The target is a putative 4-hydroxy-4-methyl-2-oxoglutarate aldolase from Streptomyces: MASPDPSRTLFGRAATISFMPYREDLVEPGRDFRYFFYGALGGRAPTLGQVLVLSSGGYPDVSHGGGTKLSRADGHGLAGVLADGRLRDFDQLHGYSFATWCRGEAVRWGGDTVMPHAFGIAVEISGVCVNPGDYVYMDNAGAW

The starting design is a 64-residue minibinder: MKKKRKSTRLLVMRGYLIDNPEFVKRLFHILLHGEDDESSIRSLSKESDISEEQLREMIREIKR

In silico complex, binder last:
Amino acid sequence: MASPDPSRTLFGRAATISFMPYREDLVEPGRDFRYFFYGALGGRAPTLGQVLVLSSGGYPDVSHGGGTKLSRADGHGLAGVLADGRLRDFDQLHGYSFATWCRGEAVRWGGDTVMPHAFGIAVEISGVCVNPGDYVYMDNAGAW
Amino acid sequence: MKKKRKSTRLLVMRGYLIDNPEFVKRLFHILLHGEDDESSIRSLSKESDISEEQLREMIREIKR
Repeated sequence: MASPDPSRTLFGRAATISFMPYREDLVEPGRDFRYFFYGALGGRAPTLGQVLVLSSGGYPDVSHGGGTKLSRADGHGLAGVLADGRLRDFDQLHGYSFATWCRGEAVRWGGDTVMPHAFGIAVEISGVCVNPGDYVYMDNAGAW
Repeated sequence: MKKKRKSTRLLVMRGYLIDNPEFVKRLFHILLHGEDDESSIRSLSKESDISEEQLREMIREIKR
């Protein structure tokens, strides 16, 4: 796992989003990243103490989000973003109020290779089953 | 080349077991840093309403 700021501790209750490979015929109007974001977090704002968990849909080595899509969470009490896929814009993410841990930075925008497909369900991340409301924790102890 | 870090692993605990985030965060920190000796478990049990047996059960679940 990598982080734009590995000095940050990630801890909170999981709010899950599951991704899958992109399929245009499954795209529904109004079901963009914002829809899944608020769905997973329960519409609570500020979202105190939650960790947004982004589970890949079999393509973890691509971007699942970035600084632009996650800017909504900055300054609203989100504790973290945890992804088994890659995220864009580590420079922006470094400046945000929440901790971020993921597979690594996405170097290029690769188009729509994956899409969010469900929220509020059990997901797999790093070989672990995570239910909504589970406690999740990660830090960088011993990173020297 | 630095030694691969063991401390970057994800820890997860079932959310329904306890509604005490500060306690859970402290438990996770102790476990991830390898500070979960018998003395630490006893001290943590004394500071909470959670028995040493319940703590050991939680630790076993987390380490699974």

The site centres on the target strand running from G133 to M138. The binder lays its own strand alongside, with L11 and M13 forming backbone hydrogen bonds to target Y137 and Y135. A binder loop then passes target R13, and a helix covers the aromatic surface made by target F11, Y135 and Y137. Every structure and binding effect described here is computed, not measured. Each mutant is built from and compared with the reference, the best design up to that point.

## Mutant 1: G15W

Q: What happens when G15W puts tryptophan in the binder loop after the strand?

A: The mutation is predicted to impair binding and is dropped. The backbone of G15 hydrogen-bonds to target R13 and D134. Tryptophan instead rests against target R13, G133 and Y135, while target R13 also loses its hydrogen bond to binder I18 and its salt bridge to binder D19. The loop's polar network may depend on a backbone shape that glycine adopts most easily.

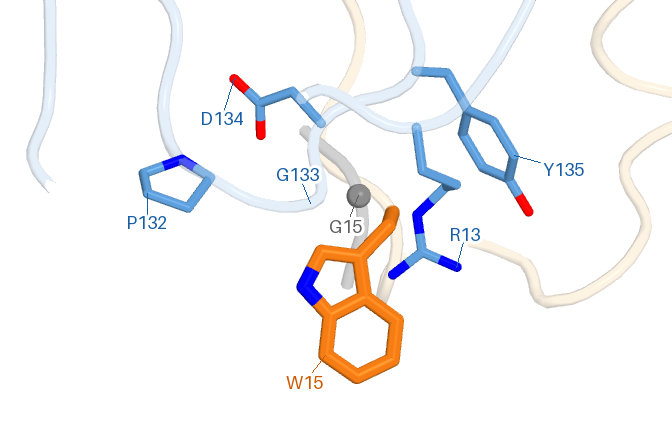
G15W is shown with target R13, P132, G133, D134 and Y135, the old side chain in gray, the new in orange and the target residues in blue. These views use one predicted model apiece and draw its polar contacts as dashes; the description keeps to bonds found in a majority of the models.

## Mutant 2: L10A and L32H

Q: How does the binder fare with L10A in its strand and L32H in its helix?

A: Predicted binding is about the same, so the reference stands. Alanine still touches target L82 and M138 but no longer reaches I125. Histidine keeps leucine's contact with target Y137, adds M138 and A141, and hydrogen-bonds to D139. A loss in the strand could be offsetting a gain in the helix, or both changes may matter little.

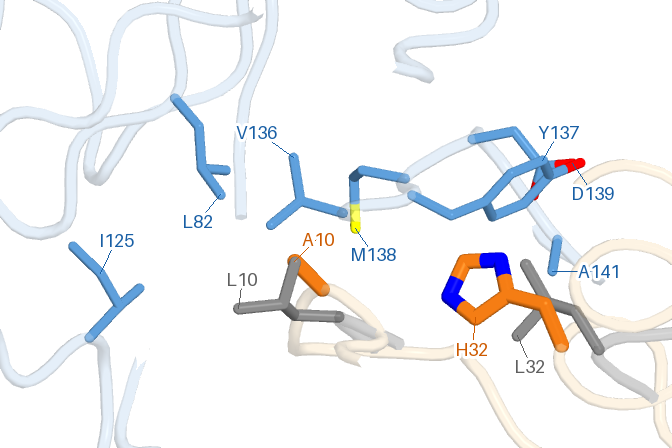
L10A and L32H appear with target L82, I125, V136, Y137, M138, D139 and A141.

## Mutant 3: G15K and P21F

Q: What follows from pairing G15K in the loop with P21F at the start of the helix?

A: The pair is predicted to destabilize the complex severely and is discarded. In the reference, G15 bonds to target R13 and D134, and P21 sits against target F11 and Y135. The mutant cannot be placed reliably on the target, so its contacts are unknown. Glycine and proline both shape the backbone, and losing either could disturb the path from loop to helix.

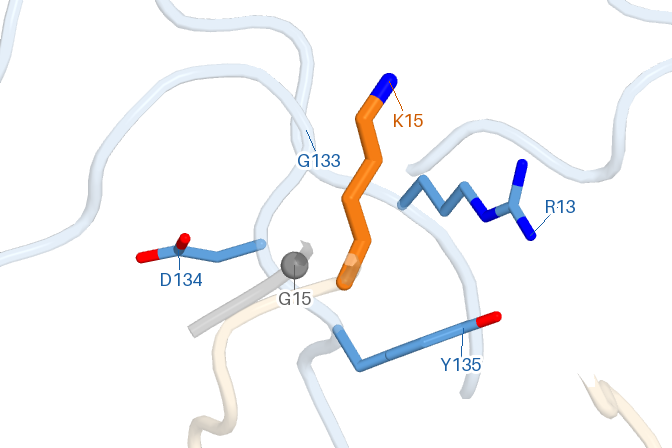
G15K is drawn beside target R13, G133, D134 and Y135.

## Mutant 4: D19N and F28N

Q: What if D19N and F28N bring asparagine into both loop and helix?

A: Together they are predicted to impair binding greatly, and neither is kept. D19 normally forms a salt bridge with target R13, while F28 nestles among target F11, Y135 and Y137. No trustworthy arrangement emerges for the mutant. Removing either the charge or the aromatic ring could be costly, but this pair cannot separate the effects.

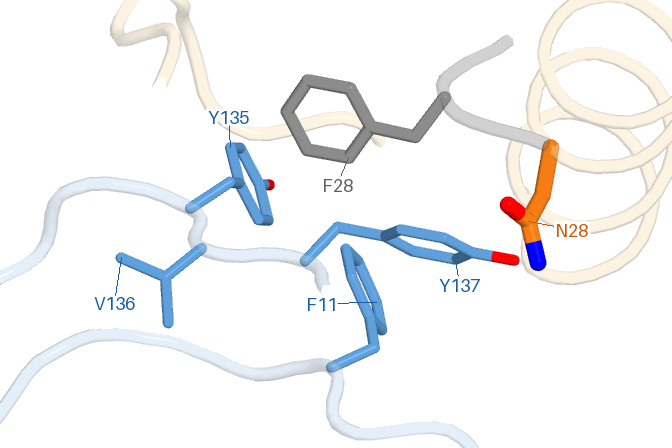
F28N is shown with target F11, Y135, V136 and Y137, the mutant laid onto the earlier design's pose.

## Mutant 5: L11N

Q: Does L11N matter, at a strand position that binds through its backbone?

A: It is predicted to destabilize the complex, so leucine stays. The backbone hydrogen bond to target Y137 survives. Elsewhere, binder L10 gains contact with target V128 and V136, but binder V12 loses target V130 and binder H29 loses its hydrogen bond to target Y137. Asparagine favors strands less than leucine does and may support this segment poorly.

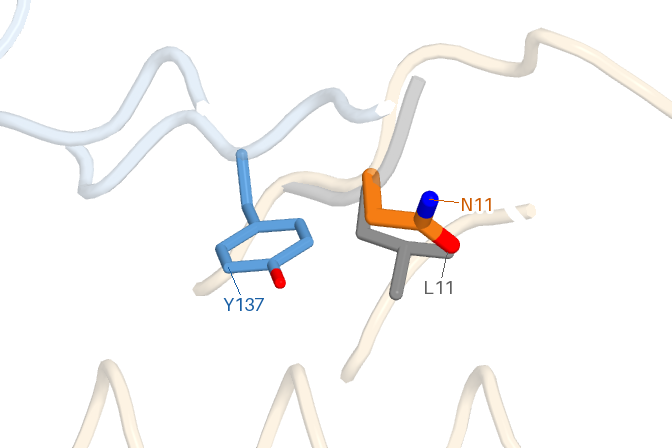
L11N appears next to target Y137.

## Mutant 6: I30A

Q: What does shortening a helix side chain with I30A do?

A: This mutation is predicted to improve binding, and the mutant becomes the reference. Neither isoleucine nor alanine touches the target consistently. Binder T8 gains contact with target W101 and M138, while binder I18 loses its hydrogen bond to target R13. The smaller side chain may let the binder settle differently, but no direct contact explains the gain.

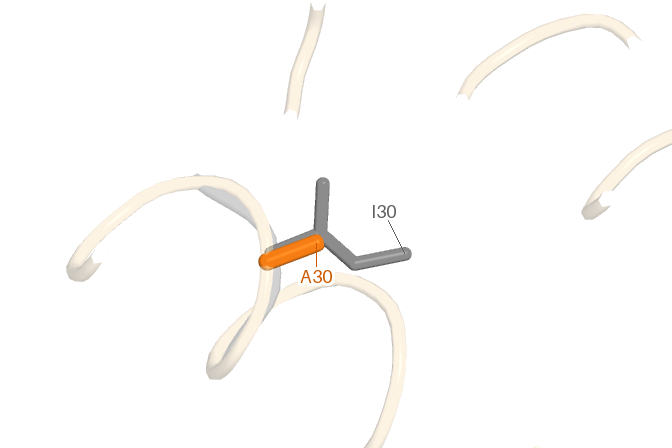
I30A is shown with no target residue close enough to be drawn.

## Mutant 7: T8N

Q: How does T8N, in the loop before the binder's strand, affect the complex?

A: Its predicted stability hardly changes, and T8 is retained. Threonine lies against target W101, M138 and N140, whereas asparagine only grazes target S126. Giving up these contacts at so little cost suggests that they are not central to the interface.

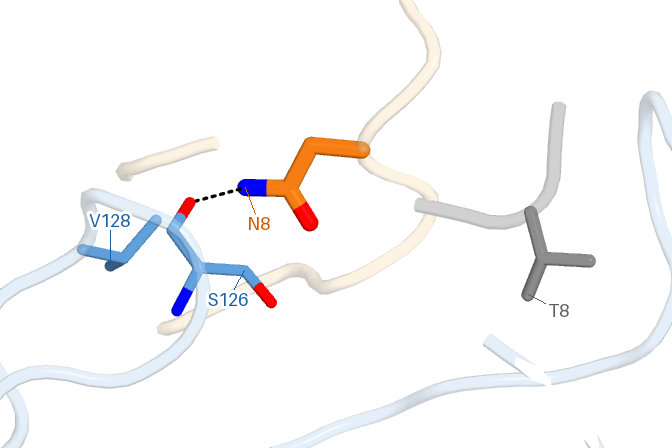
T8N is drawn with target S126 and V128, the old binder laid onto the new pose.

## Mutant 8: L32R

Q: What comes of adding a positive charge to the helix with L32R?

A: Binding is predicted to stay about level, and the reference is unchanged. Leucine touches target Y137 and A141. Arginine stays against Y137, forms a salt bridge with target D139 and hydrogen-bonds to the backbone of A141, while binder H29 loses its bond to Y137. The new polar interactions may only repay the cost of shedding water and ordering a flexible side chain.

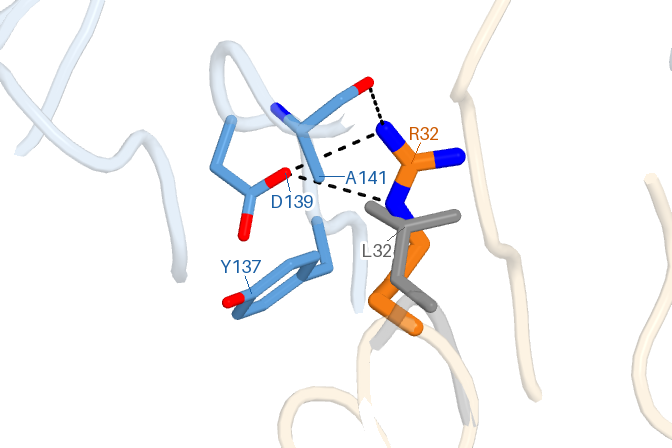
L32R appears with target Y137, D139 and A141.

## Mutant 9: T8W and L11I

Q: What is the effect of T8W in the loop together with L11I in the strand?

A: The combination is predicted to destabilize the complex sharply and is set aside. Tryptophan keeps target W101 and M138 and trades N140 for M1, while isoleucine preserves the backbone bond to target Y137. However, binder L10 loses target L82 and I125, and binder K25 loses target Y137. Either the bulky ring or isoleucine's branching near the backbone might shift the strand off its hydrophobic patch.

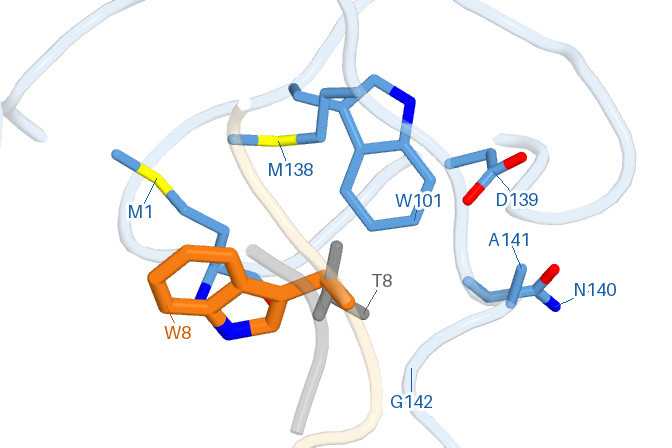
T8W is shown among target M1, W101, M138, D139, N140, A141 and G142.

## Mutant 10: F28W

Q: How does the helix respond when F28W enlarges its aromatic ring?

A: The swap is predicted to impair binding severely, so F28 remains. Phenylalanine fits against target F11, Y135 and Y137, but the tryptophan mutant has no dependable docked position. With the earlier mutant containing F28N, this suggests that the site needs a particular size and shape, and that aromatic character alone is not enough.

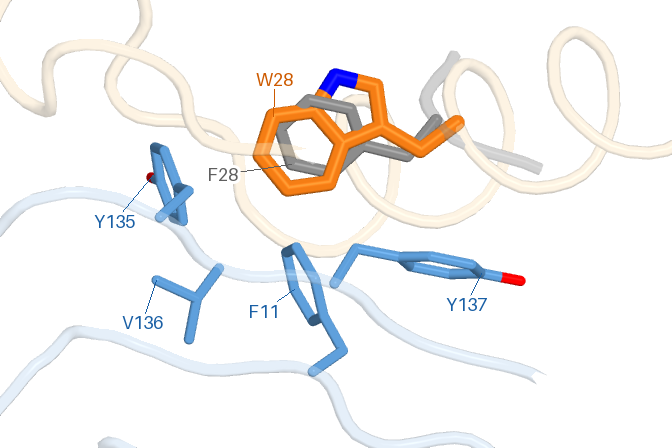
F28W is drawn with target F11, Y135, V136 and Y137.

## Mutant 11: H29F

Q: What happens when H29F replaces a polar ring in the helix with a nonpolar one?

A: Predicted binding is essentially unaffected, and the mutation is not adopted. Histidine hydrogen-bonds to target Y137. Phenylalanine cannot make that bond and only brushes target Y137 and D139, while binder K6 gains contact with target A143. The hydrogen bond therefore appears dispensable.

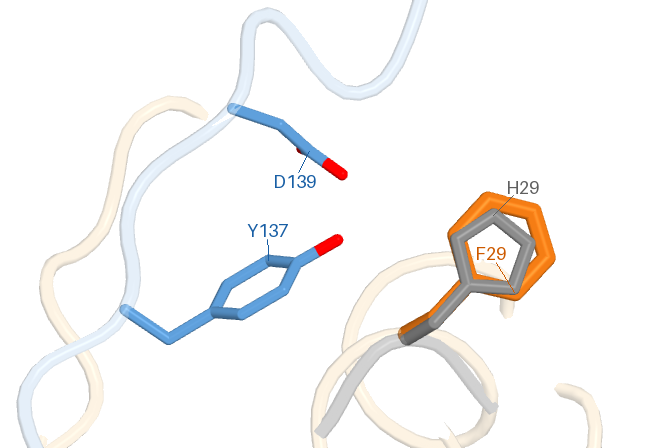
H29F appears beside target Y137 and D139.

## Mutant 12: M13L and R14K

Q: What do M13L and R14K do where the binder's strand turns into a loop?

A: They are predicted to stabilize the complex, and both join I30A in the new reference. Like methionine, leucine lies against target Y135 and pairs with its backbone. Lysine, like arginine, makes only glancing contact with target D134 and Y135. Binder H29 now leans on target Y137 instead of hydrogen-bonding to it. These similar contacts do not explain the gain, and neither mutation can be credited alone.

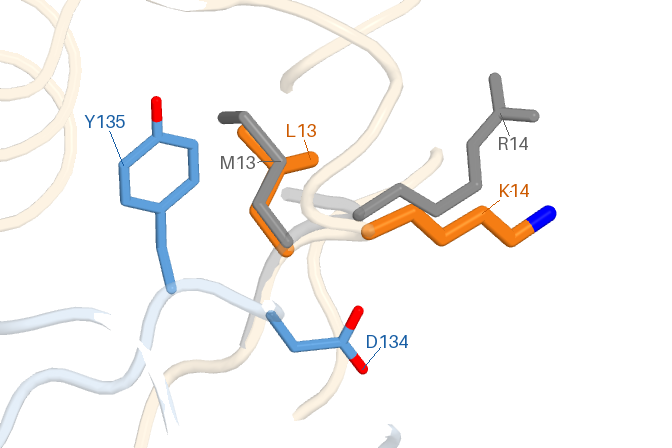
M13L and R14K are shown with target D134 and Y135.

## Mutant 13: S7P

Q: Does stiffening the loop before the strand with S7P make a difference?

A: The complex is predicted to be about as stable as before, so serine stays. Neither residue has a lasting contact with the target. Binder K6 picks up target G142, and binder H29 loses target Y137. This part of the loop seems to tolerate proline without benefiting from it.

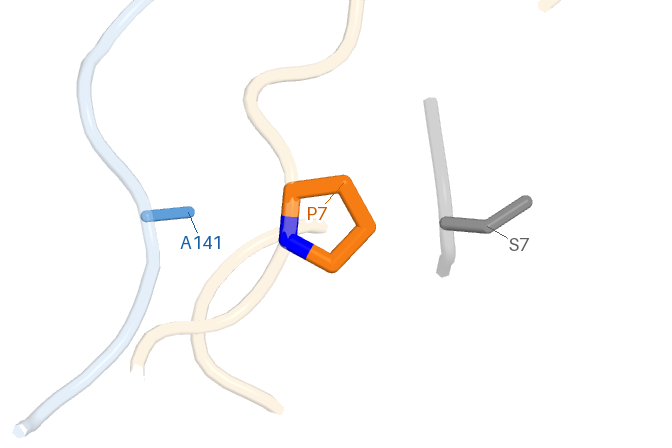
S7P is drawn with target A141, the old binder laid onto the new pose.

## Mutant 14: V24I and L32F

Q: What results when V24I and L32F enlarge two hydrophobic side chains on the helix?

A: This mutant is predicted to impair binding greatly and is not carried forward. Isoleucine keeps valine's contacts with target F11 and Y135, and phenylalanine adds target D139 and N140 to leucine's Y137 and A141. Yet binder P21 loses target Y135, binder K25 loses target Y137, and binder H33 no longer hydrogen-bonds to target D139. Extra bulk at either position may unseat the helix.

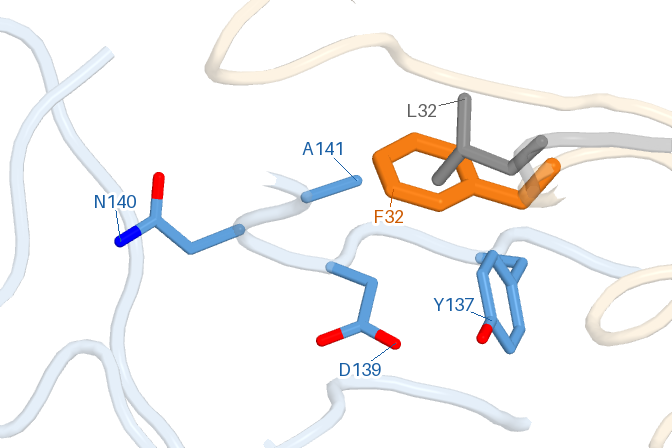
L32F appears with target Y137, D139, N140 and A141.

## Mutant 15: G15A

Q: What does a single methyl group, added by G15A, do in the loop?

A: It is predicted to destabilize the complex strongly, and glycine is kept. Alanine touches target G133 and retains the backbone hydrogen bond to target D134, but loses the one to target R13. Since small and large replacements both fare poorly, the likely requirement is glycine's backbone freedom.

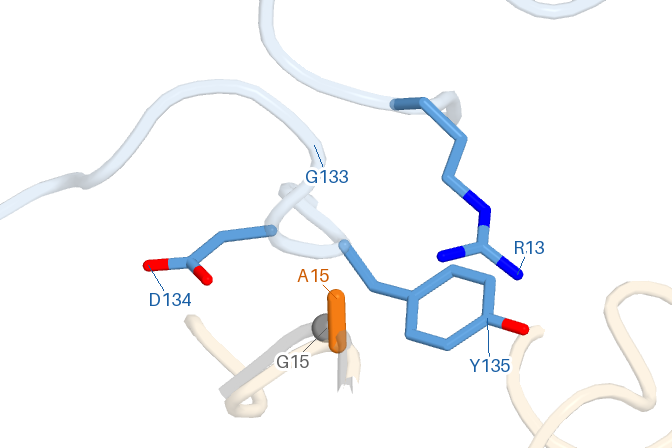
G15A is shown beside target R13, G133, D134 and Y135.

## Mutant 16: K25M

Q: How does removing a charge from the helix with K25M turn out?

A: The change is predicted to impair binding, leaving the reference in place. Methionine touches target F11 and Y137 just as lysine does. Farther along the helix, binder H29 loses target Y137, binder L32 loses target A141, and binder H33 loses its hydrogen bond to target D139. Lysine may help position the helix, though its own contacts do not show how.

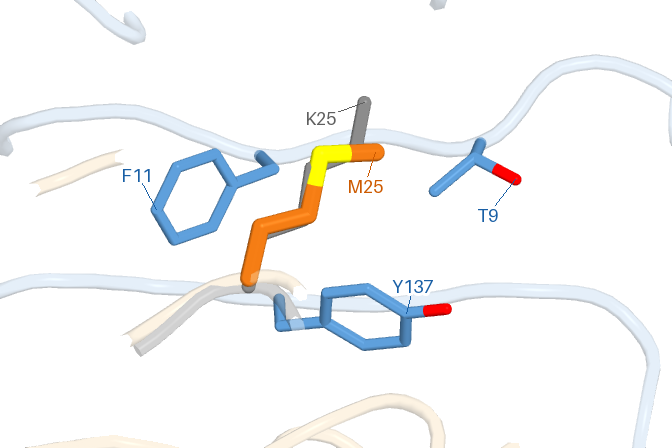
K25M is drawn with target T9, F11 and Y137.

## The resulting design

The best design carries M13L, R14K and I30A, which together are predicted to improve binding greatly over the start: MKKKRKSTRLLVLKGYLIDNPEFVKRLFHALLHGEDDESSIRSLSKESDISEEQLREMIREIKR

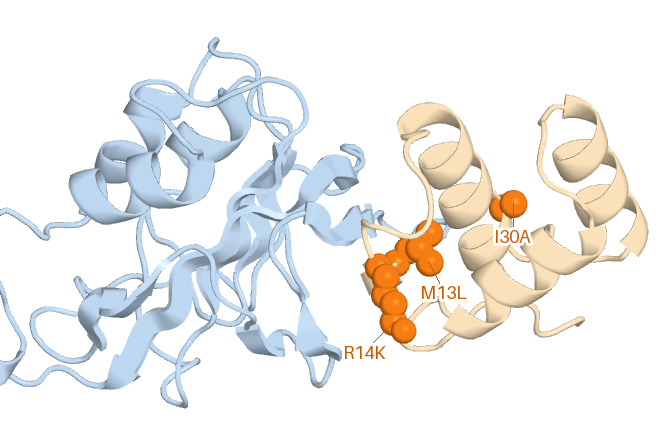
The whole final complex is shown with the target in pale blue, the binder in pale orange and the side chains that differ from the start as orange spheres.

## What this target wants

The predictions favor a binder strand whose positions 11 and 13 pair with the backbone of target Y137 and Y135. Leucine serves at both, and asparagine is disfavored at 11. Binder L10 and V12 supply nonpolar side chains, the first for target L82, I125 and M138 and the second for target V128, V130 and V136. In the loop, the predictions favor glycine at 15, with the acidic D19 facing target R13, although D19 is never changed alone.

On the helix, the favored cover for the target's aromatic surface is binder P21, V24, K25 and F28: compact nonpolar residues, a long charged one and a phenyl ring. Binder H33 adds a hydrogen bond to target D139. Binder positions 7, 8, 29 and 32 each accept some change with little predicted effect.

The predictions argue against replacing binder G15, enlarging F28 or putting methionine at 25, and against the pairs T8W with L11I and V24I with L32F. New contacts at a mutated position do not by themselves signal better predicted binding. The computed gains come from a smaller side chain off the interface and a conservative pair at the strand's end, both leaving the central contacts in place.